# Fitting a nanobody to the helices of a DUF2007 protein

A leucine, flanked by a small alanine and by charged residues, sits on a helix of our target, the DUF2007 domain-containing protein from Hirschia baltica. What should a nanobody offer to a surface that mixes hydrocarbon and charge so closely?

Target sequence: MIEILRTNDPVKLSYAMTLLTEAGCDPFQADQFTSSIEGSIGAIPRRILVPDDRVDAARLALKVLEENE

Starting nanobody (VHH): EVQLVESGGGLVQAGGSLRLFCAASGFTSDALLQAWLRQAPGKRREWVALILRSGRPAYADSVKDRFTISRDNAKNTVSLQMNSLKPEDTAIYFCARYYPGMPLLWGQGTQVTVSS

The two are predicted to dock like this:
């Protein structure tokens, strides 16, 4: 599993998970328990990982996210 | 083996239009992602436009509102309509496709030259 996105923006995180799933990259959201402390989501970034053989496709799919920024 | 073939490139005056096509030679399943990239002389290859299996398109900022990516599943083709061309759009344009269980596939490229 390779990290392809790290963000503290929950909207960006949710959108990226949707894009990567739609592109068939089998994304995995790591560090879900880092937000178990209330009010700390913005201070601790969350990560999305993909299988090694999907990294090239995942980086292309995430260009959709950069276009909308 | 599946191969991608680009066509439609050429020489055009600034402000003009071209339409590129990307066809797959050989039968294949549904592509999960299809994209156009370009490489200008002395630069790294950069993405231009992509379309997801859902039909959702995305564009690089430098071509937004000027280029339109489209697909025709019946013909197994993807096209790039390029309007309001500028000399900075001069590059070799490549199509790419991602199929399940395969590495990212690339075409050989088609030259687009925009003269001032």
């Amino acid at each position: 599993m390779i990290e392809i996105l790290r963000t503290n923006d929950p909207v960006k995180l949710s959108y990226a998970m949707t894009l990567l799933t739609e592109a068939g990259c089998d994304p995995f959201q790591a560090d879900q328990f880092t937000s178990s402390i209330e009010g700390s989501i913005g201070a601790i970034p969350r990560r999305i990982l993909v299988p090694d053989d999907r990294v090239d496709a995942a980086r292309l799919a995430l260009k959709v996210l950069e276009e909308n920024e | 083996e599946v191969q991608l073939v680009e066509s439609g490139g050429g020489l055009v005056q600034a402000g003009g239009s071209l339409r590129l096509f990307c066809a797959a030679s050989g039968f294949t399943s549904d592509a999960l992602l299809q994209a156009w990239l370009r490489q200008a002389p002395g630069k790294r290859r950069e993405w231009v436009a992509l379309i997801l299996r859902s039909g959702r398109p995305a564009y690089a900022d430098s071509v937004k509102d000027r280029f339109t990516i489209s697909r025709d599943n019946a013909k197994n083709t993807v096209s790039l309509q390029m309007n309001s061309l500028k000399p900075e759009d001069t590059a070799i344009y490549f199509c790419a496709r991602y199929y399940p269980g395969m590495p990212l596939l690339w075409g050989q490229g088609t030259q687009v030259t925009v003269s001032s």

Every structure and binding outcome here is a computational prediction, and none comes from an assay. Residues are numbered sequentially along each chain, not by an antibody scheme. Target residues are always marked as such, and all others belong to the binder, whose three variable loops are CDR1, CDR2 and CDR3. Each step makes substitutions in the current lead, the best design so far, and is judged against it. The first lead is the starting design, which cannot be placed on the target with confidence.

## The variable loops

Step 1. What happens with Arg56Leu + Tyr98Lys, which removes a positive charge from CDR2 and adds one to CDR3?

Result: Predicted binding is about the same. Neither design settles into a reliable pose, so there are no trustworthy contacts to compare. The starting design remains the current lead.

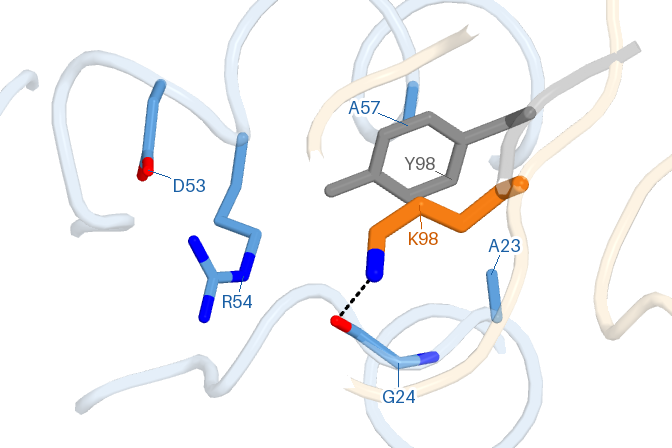
Tyr98Lys near target Asp53, Arg54 and Ala57, with the old side chain gray, the new one orange and target residues blue. In every panel, a dashed line is a polar contact in that particular model; some don't hold up in repeat predictions, and the text doesn't count them.

Step 2. How do larger hydrophobic side chains in CDR1 and CDR2 fare, as in Leu33Trp + Ala58Leu?

Result: The variant is a poorer predicted binder and is dropped. Extra hydrophobic bulk generally helps only where there is room to bury it, but with the pose still uncertain, the cause here is unknown.

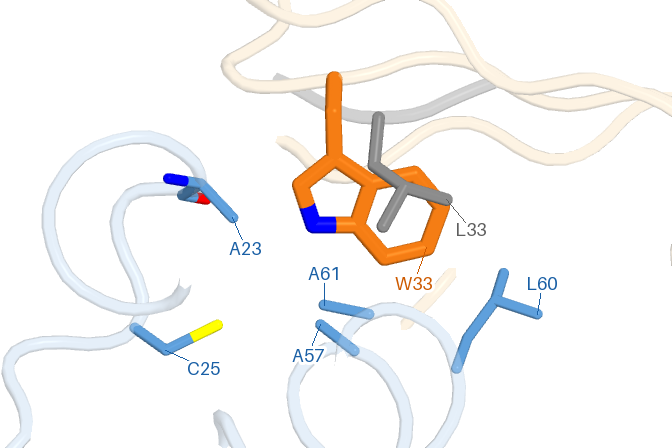
Leu33Trp with target Ala23, Ala57, Leu60 and Ala61.

Step 3. What about Leu32Pro + Arg56Asn, which restricts the CDR1 backbone and puts a neutral amide in CDR2?

Result: Predicted binding hardly changes. The nanobody still has no dependable position on the target, and neither substitution is kept.

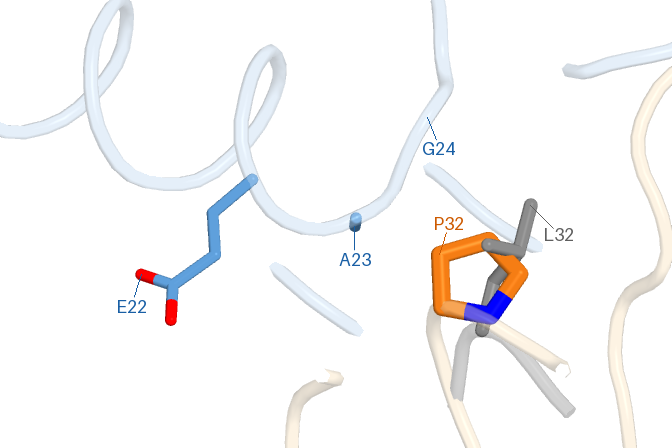
Leu32Pro with target Glu22, Ala23 and Gly24.

Step 4. What follows from Leu52Phe + Arg53Gln, an aromatic ring beside a neutral amide in CDR2?

Result: Predicted binding is stronger, and the variant becomes the current lead. A credible pose emerges, with Phe52 lying against target Glu22 and Ala23 at the end of a helix. Gln53 makes no lasting contact.

The ring may suit the flat patch formed by an alanine and a glutamate's hydrocarbon stem. However, removing the long, charged Arg53 could matter just as much, so the credit belongs to the pair.

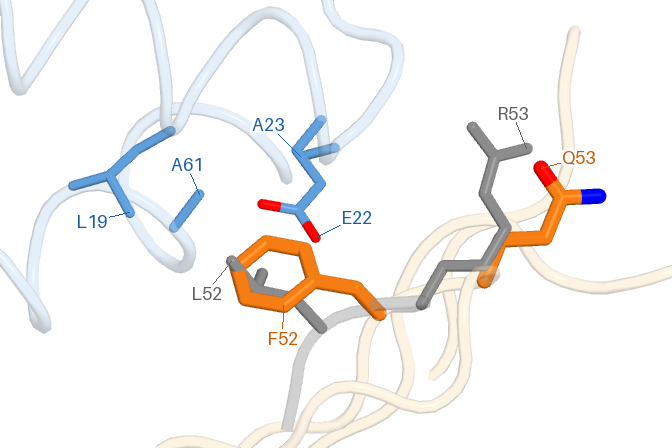
Leu52Phe + Arg53Gln with target Leu19, Glu22, Ala23 and Ala61.

## CDR2, CDR3 and the helices they face

Step 5. What does Ser54Thr + Leu104Phe do, adding a methyl group in CDR2 and a ring in CDR3?

Result: The variant is a comparable predicted binder, so the lead stays. Thr54 keeps serine's hydrogen bond to target Glu22 and also rests against it. Phe104 touches target Asp56 and Leu60, as leucine does, and reaches target Ala57 too.

Elsewhere, Leu33 gains contact with target Ala57, while Ala35 and Leu37 part from target Leu60. These gains and losses may cancel.

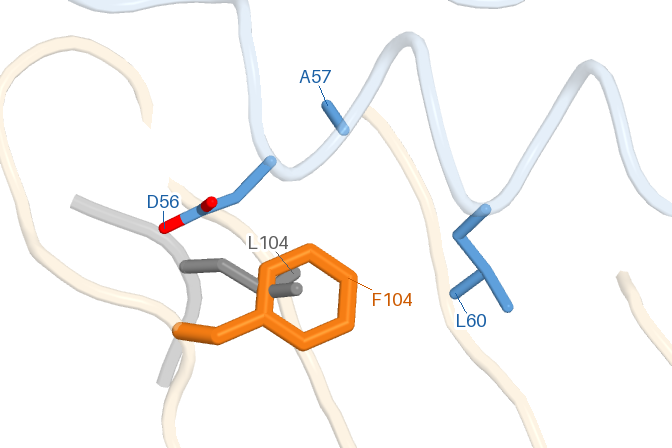
Leu104Phe with target Asp56, Ala57 and Leu60.

Step 6. How does the design respond to Phe52Glu + Arg56Tyr, both in CDR2?

Result: Predicted binding is far weaker, and the pair is discarded. In the lead, Phe52 covers target Glu22 and Ala23, and Arg56 forms a salt bridge with that glutamate. The variant cannot be reliably placed at all.

A plausible reason is that target Glu22 loses a positive partner and faces a negative neighbour instead, although the two effects cannot be separated.

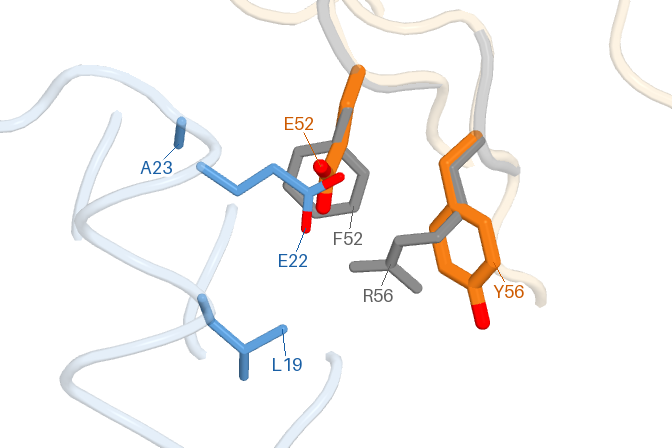
Phe52Glu + Arg56Tyr laid onto the earlier design's pose, with target Leu19, Glu22 and Ala23.

Step 7. Staying in CDR2, what comes of Leu50Pro + Arg56Thr?

Result: This is a poorer predicted binder, and the lead is unchanged. Leu50 lies against target Leu60 and Val64 in the lead, and Arg56 pairs with target Glu22. With both replaced, the pose becomes uncertain. Proline lacks a backbone NH and may distort the local structure, while threonine cannot form a salt bridge. Either could contribute.

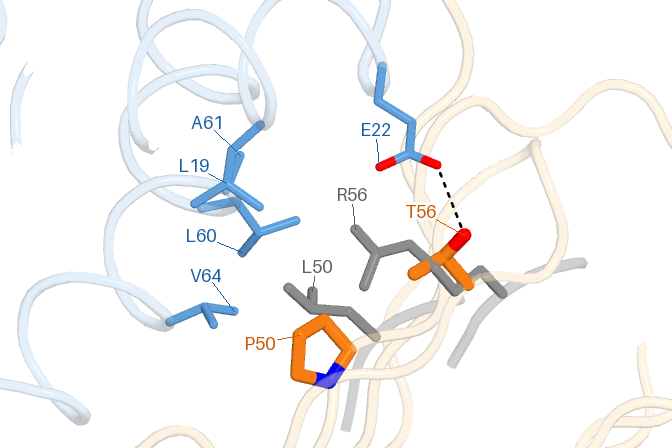
Leu50Pro + Arg56Thr with target Glu22, Leu60, Ala61 and Val64.

Step 8. What if Phe52Leu + Tyr98Arg replaces an aromatic ring in each of CDR2 and CDR3?

Result: Predicted binding stays roughly level, and the pair is not adopted. The pose shifts, and Leu52 only grazes target Leu19, Glu22 and Val64. Tyr98 in the lead hydrogen-bonds to target Arg54, whereas Arg98 bonds to the backbone of target Ala23 and Gly24 and brings its charge close to target Arg54.

Arg56 trades its salt bridge for a hydrogen bond to target Tyr15 and contact with target Val64. Different contact networks can evidently give similar predictions.

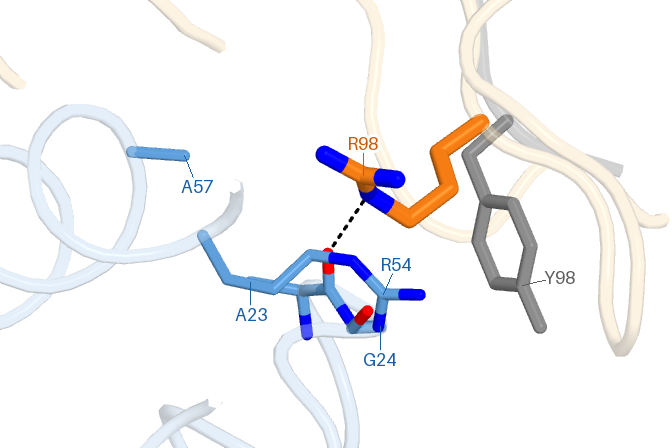
Tyr98Arg, with the old binder laid onto the new pose, near target Ala23, Gly24, Arg54 and Ala57.

## The surface around target Ala57 and Leu60

Step 9. What is the effect of Leu33Val + Tyr98Ala, which shrinks side chains in CDR1 and CDR3?

Result: The variant is a far better predicted binder and takes over as the current lead. The pose shifts. Where Leu33 meets target Leu60 and Ala61, Val33 meets target Ala23, Ala57 and Leu60. Ala98 gives up tyrosine's contacts with target Arg54 but still touches target Ala57.

Other residues gain: Leu32 reaches target Ala57, and Phe52 extends to target Leu19 and Ala61. Smaller side chains probably let the nanobody sit more snugly on these alanine-rich helices, though neither substitution is tested alone.

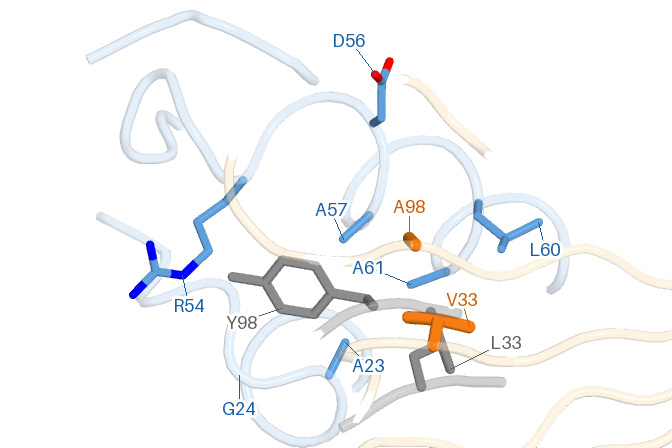
Leu33Val + Tyr98Ala with target Ala23, Arg54, Ala57, Leu60 and Ala61.

Step 10. How does Leu50Asn + Gly101Asp fare, making both CDR2 and CDR3 more polar?

Result: Predicted binding is much weaker, so neither is kept. Asn50 hydrogen-bonds to the backbone of target Leu60 but loses leucine's hydrophobic contact with target Leu60 and Val64. Gly101 shares a backbone-to-backbone hydrogen bond with target Asp53, whereas Asp101 presses a negative charge against that acid. Framework Trp47 also loses its bond to the backbone of target Lys63.

Charge repulsion and lost hydrophobic contact are both likely costs.

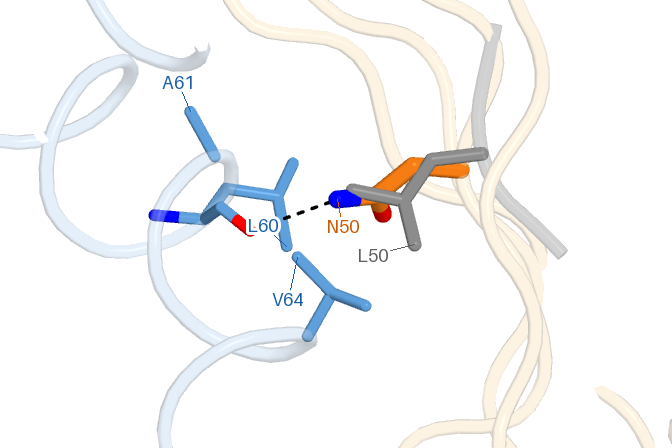
Leu50Asn with target Leu60, Ala61 and Val64.

Step 11. What happens when Leu32Tyr + Val33Leu enlarges two neighbours in CDR1?

Result: A poorer predicted binder comes out, and the lead holds. Tyr32 gains target Ala23 and Arg54 but leaves target Ala57, and Leu33 lacks valine's contact with target Leu60. In CDR2, Phe52 loses target Ala61 and Gln53 loses target Ala23. This suggests that bulk in one loop can disturb the fit of the next.

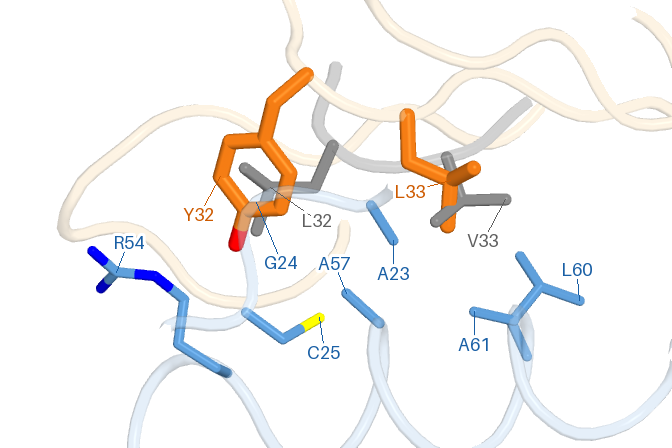
Leu32Tyr + Val33Leu with target Ala23, Gly24, Arg54, Ala57 and Leu60.

Step 12. Within CDR3, what does Pro100Arg + Leu104Ile bring?

Result: Predicted binding is stronger, and both substitutions enter the current lead. Pro100 only brushes target Asp53, while Arg100 lies along target Asp53 and Arg54. Ile104 keeps contact with target Leu60 and rests against target Asp56, where leucine makes a backbone hydrogen bond. Trp47 gains a bond to the backbone of target Glu66, although Val33 loses target Ala23 and Leu50 loses target Leu60.

Arginine's reach toward the acidic target Asp53 may outweigh repulsion from target Arg54, but the isoleucine could equally be responsible.

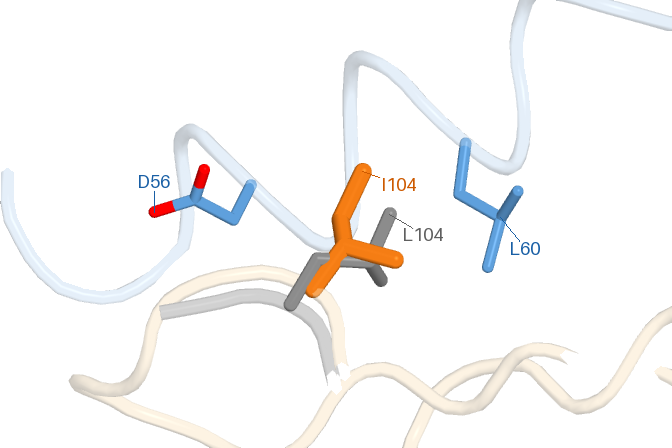
Leu104Ile with target Asp56 and Leu60.

## Where the loops span both helices

Step 13. What follows from Val33Gly + Phe52Leu, which trims CDR1 and CDR2?

Result: The variant is a far poorer predicted binder and is set aside. The pose shifts, and Gly33 forms a backbone hydrogen bond with target Glu22 in place of valine's contacts with target Ala57, Leu60 and Ala61. Leu52 retains target Glu22 and Ala23 but loses target Leu19 and Ala61. Framework contacts with target Lys63 and Asn68 are lost too.

Since Leu52 is tolerated in step 8, the missing valine side chain is the likelier cause.

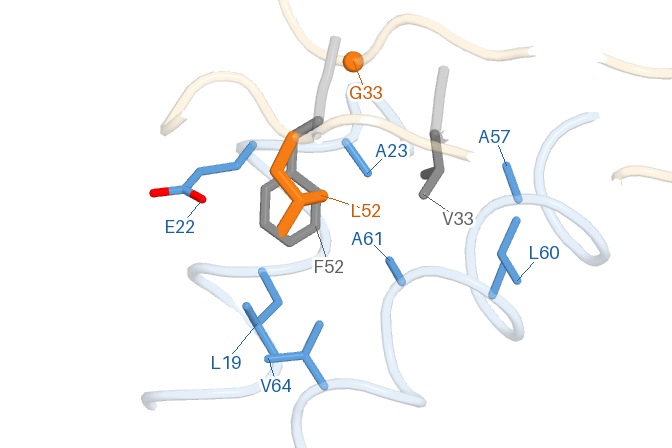
Val33Gly + Phe52Leu with target Leu19, Glu22, Ala23, Ala57, Leu60 and Ala61.

Step 14. And what of Val33Ile + Ala98Asn, a modest enlargement in CDR1 and CDR3?

Result: Predicted binding is far weaker, leaving the lead as it is. Ile33 touches the same target residues as valine. Asn98 keeps target Ala57, bonds to its backbone and adds contact with target Asp56. These local contacts do not explain the drop.

Farther away, Ala35 loses target Leu60, Leu37 loses target Lys63, Trp47 loses its bond to target Glu66, and binder Asp61 nears the like-charged target Glu67. The extra volume may strain the wider fit.

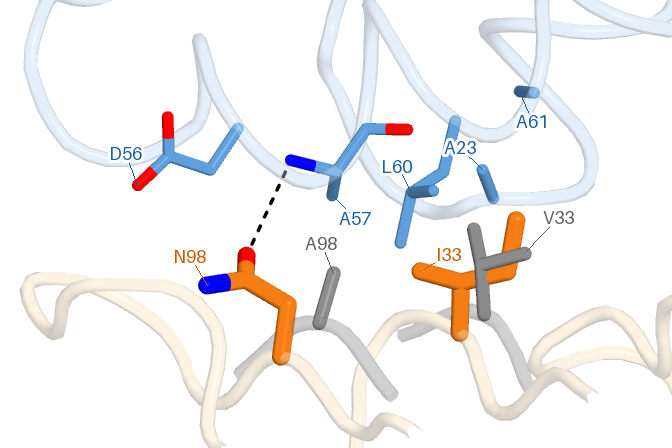
Val33Ile + Ala98Asn with target Asp56, Ala57, Leu60 and Ala61.

Step 15. How does Phe52Leu + Ser54Lys play out in CDR2?

Result: There is little difference in predicted binding, and the lead is retained. Leu52 covers target Leu19, Glu22 and Ala23, missing only the ring's contact with target Ala61. Lys54 loses serine's side-chain hydrogen bond to target Glu22 but preserves the bond between their backbones. Neither the ring nor the hydroxyl appears essential here.

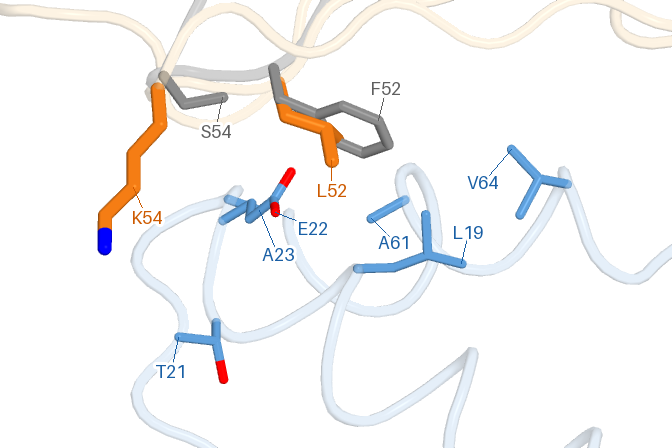
Phe52Leu + Ser54Lys with target Leu19, Glu22, Ala23 and Ala61.

Step 16. What does Leu32Lys + Pro57Ile do, adding a charge to CDR1 and replacing a proline in CDR2?

Result: The variant is a better predicted binder and becomes the current lead. Lys32 keeps leucine's contact with target Ala57, hydrogen-bonds to the backbone of target Gly24 and lies against target Arg54 despite their like charges. Ser54 gains a bond to the backbone of target Glu22, while Val33 loses target Ala57.

Lysine's hydrocarbon stem and polar tip may suit this edge of the site. Position 57 has no persistent target contact before or after, but replacing its proline could help by reshaping CDR2.

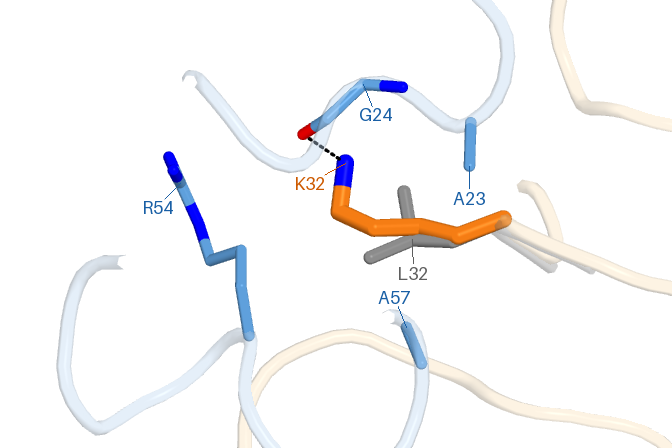
Leu32Lys with target Ala23, Gly24, Arg54 and Ala57.

## The whole interface

The best design overall comes from step 16 and carries Leu32Lys + Leu33Val + Leu52Phe + Arg53Gln + Pro57Ile + Tyr98Ala + Pro100Arg + Leu104Ile. It is a far better predicted binder than the start, and its interface is modelled with confidence.

Final sequence: EVQLVESGGGLVQAGGSLRLFCAASGFTSDAKVQAWLRQAPGKRREWVALIFQSGRIAYADSVKDRFTISRDNAKNTVSLQMNSLKPEDTAIYFCARAYRGMPILWGQGTQVTVSS

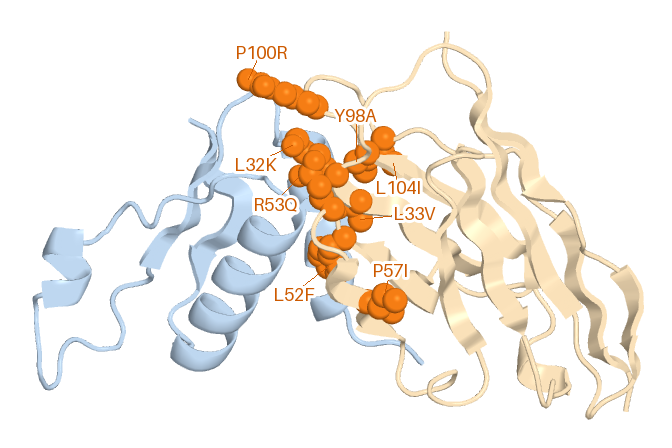
The final complex, with the target pale blue, the binder pale orange and side chains that differ from the start as orange spheres.

At the centre, the predictions favor compact hydrophobic side chains against target Ala57, Leu60, Ala61 and Val64. Val33, Ala35, Leu50, Ala96, Ala98 and Ile104 supply them, and the largest gain comes from pairing valine at 33 with alanine at 98. Framework Trp47 extends the interface toward target Lys63, Glu66 and Asn68.

On the other helix, they favor a hydrophobic residue at 52, phenylalanine or in some settings leucine, over target Leu19 and Ala23. Target Glu22 takes hydrogen bonds from Gln53 and Ser54 and a salt bridge from Arg56. At the rim, Lys32 reaches the backbone of target Gly24, while target Asp53 ends up with a salt bridge from Arg100 and a backbone bond with Gly101.

Because the substitutions come in pairs, the warnings are inferences. The predictions disfavor designs that enlarge or remove Val33, enlarge Ala98, put proline or asparagine at 50, or set an acid at 52 or 101 opposite the target's own acids. They favor a close fit across both helices over an extra hydrogen bond gained at that fit's expense.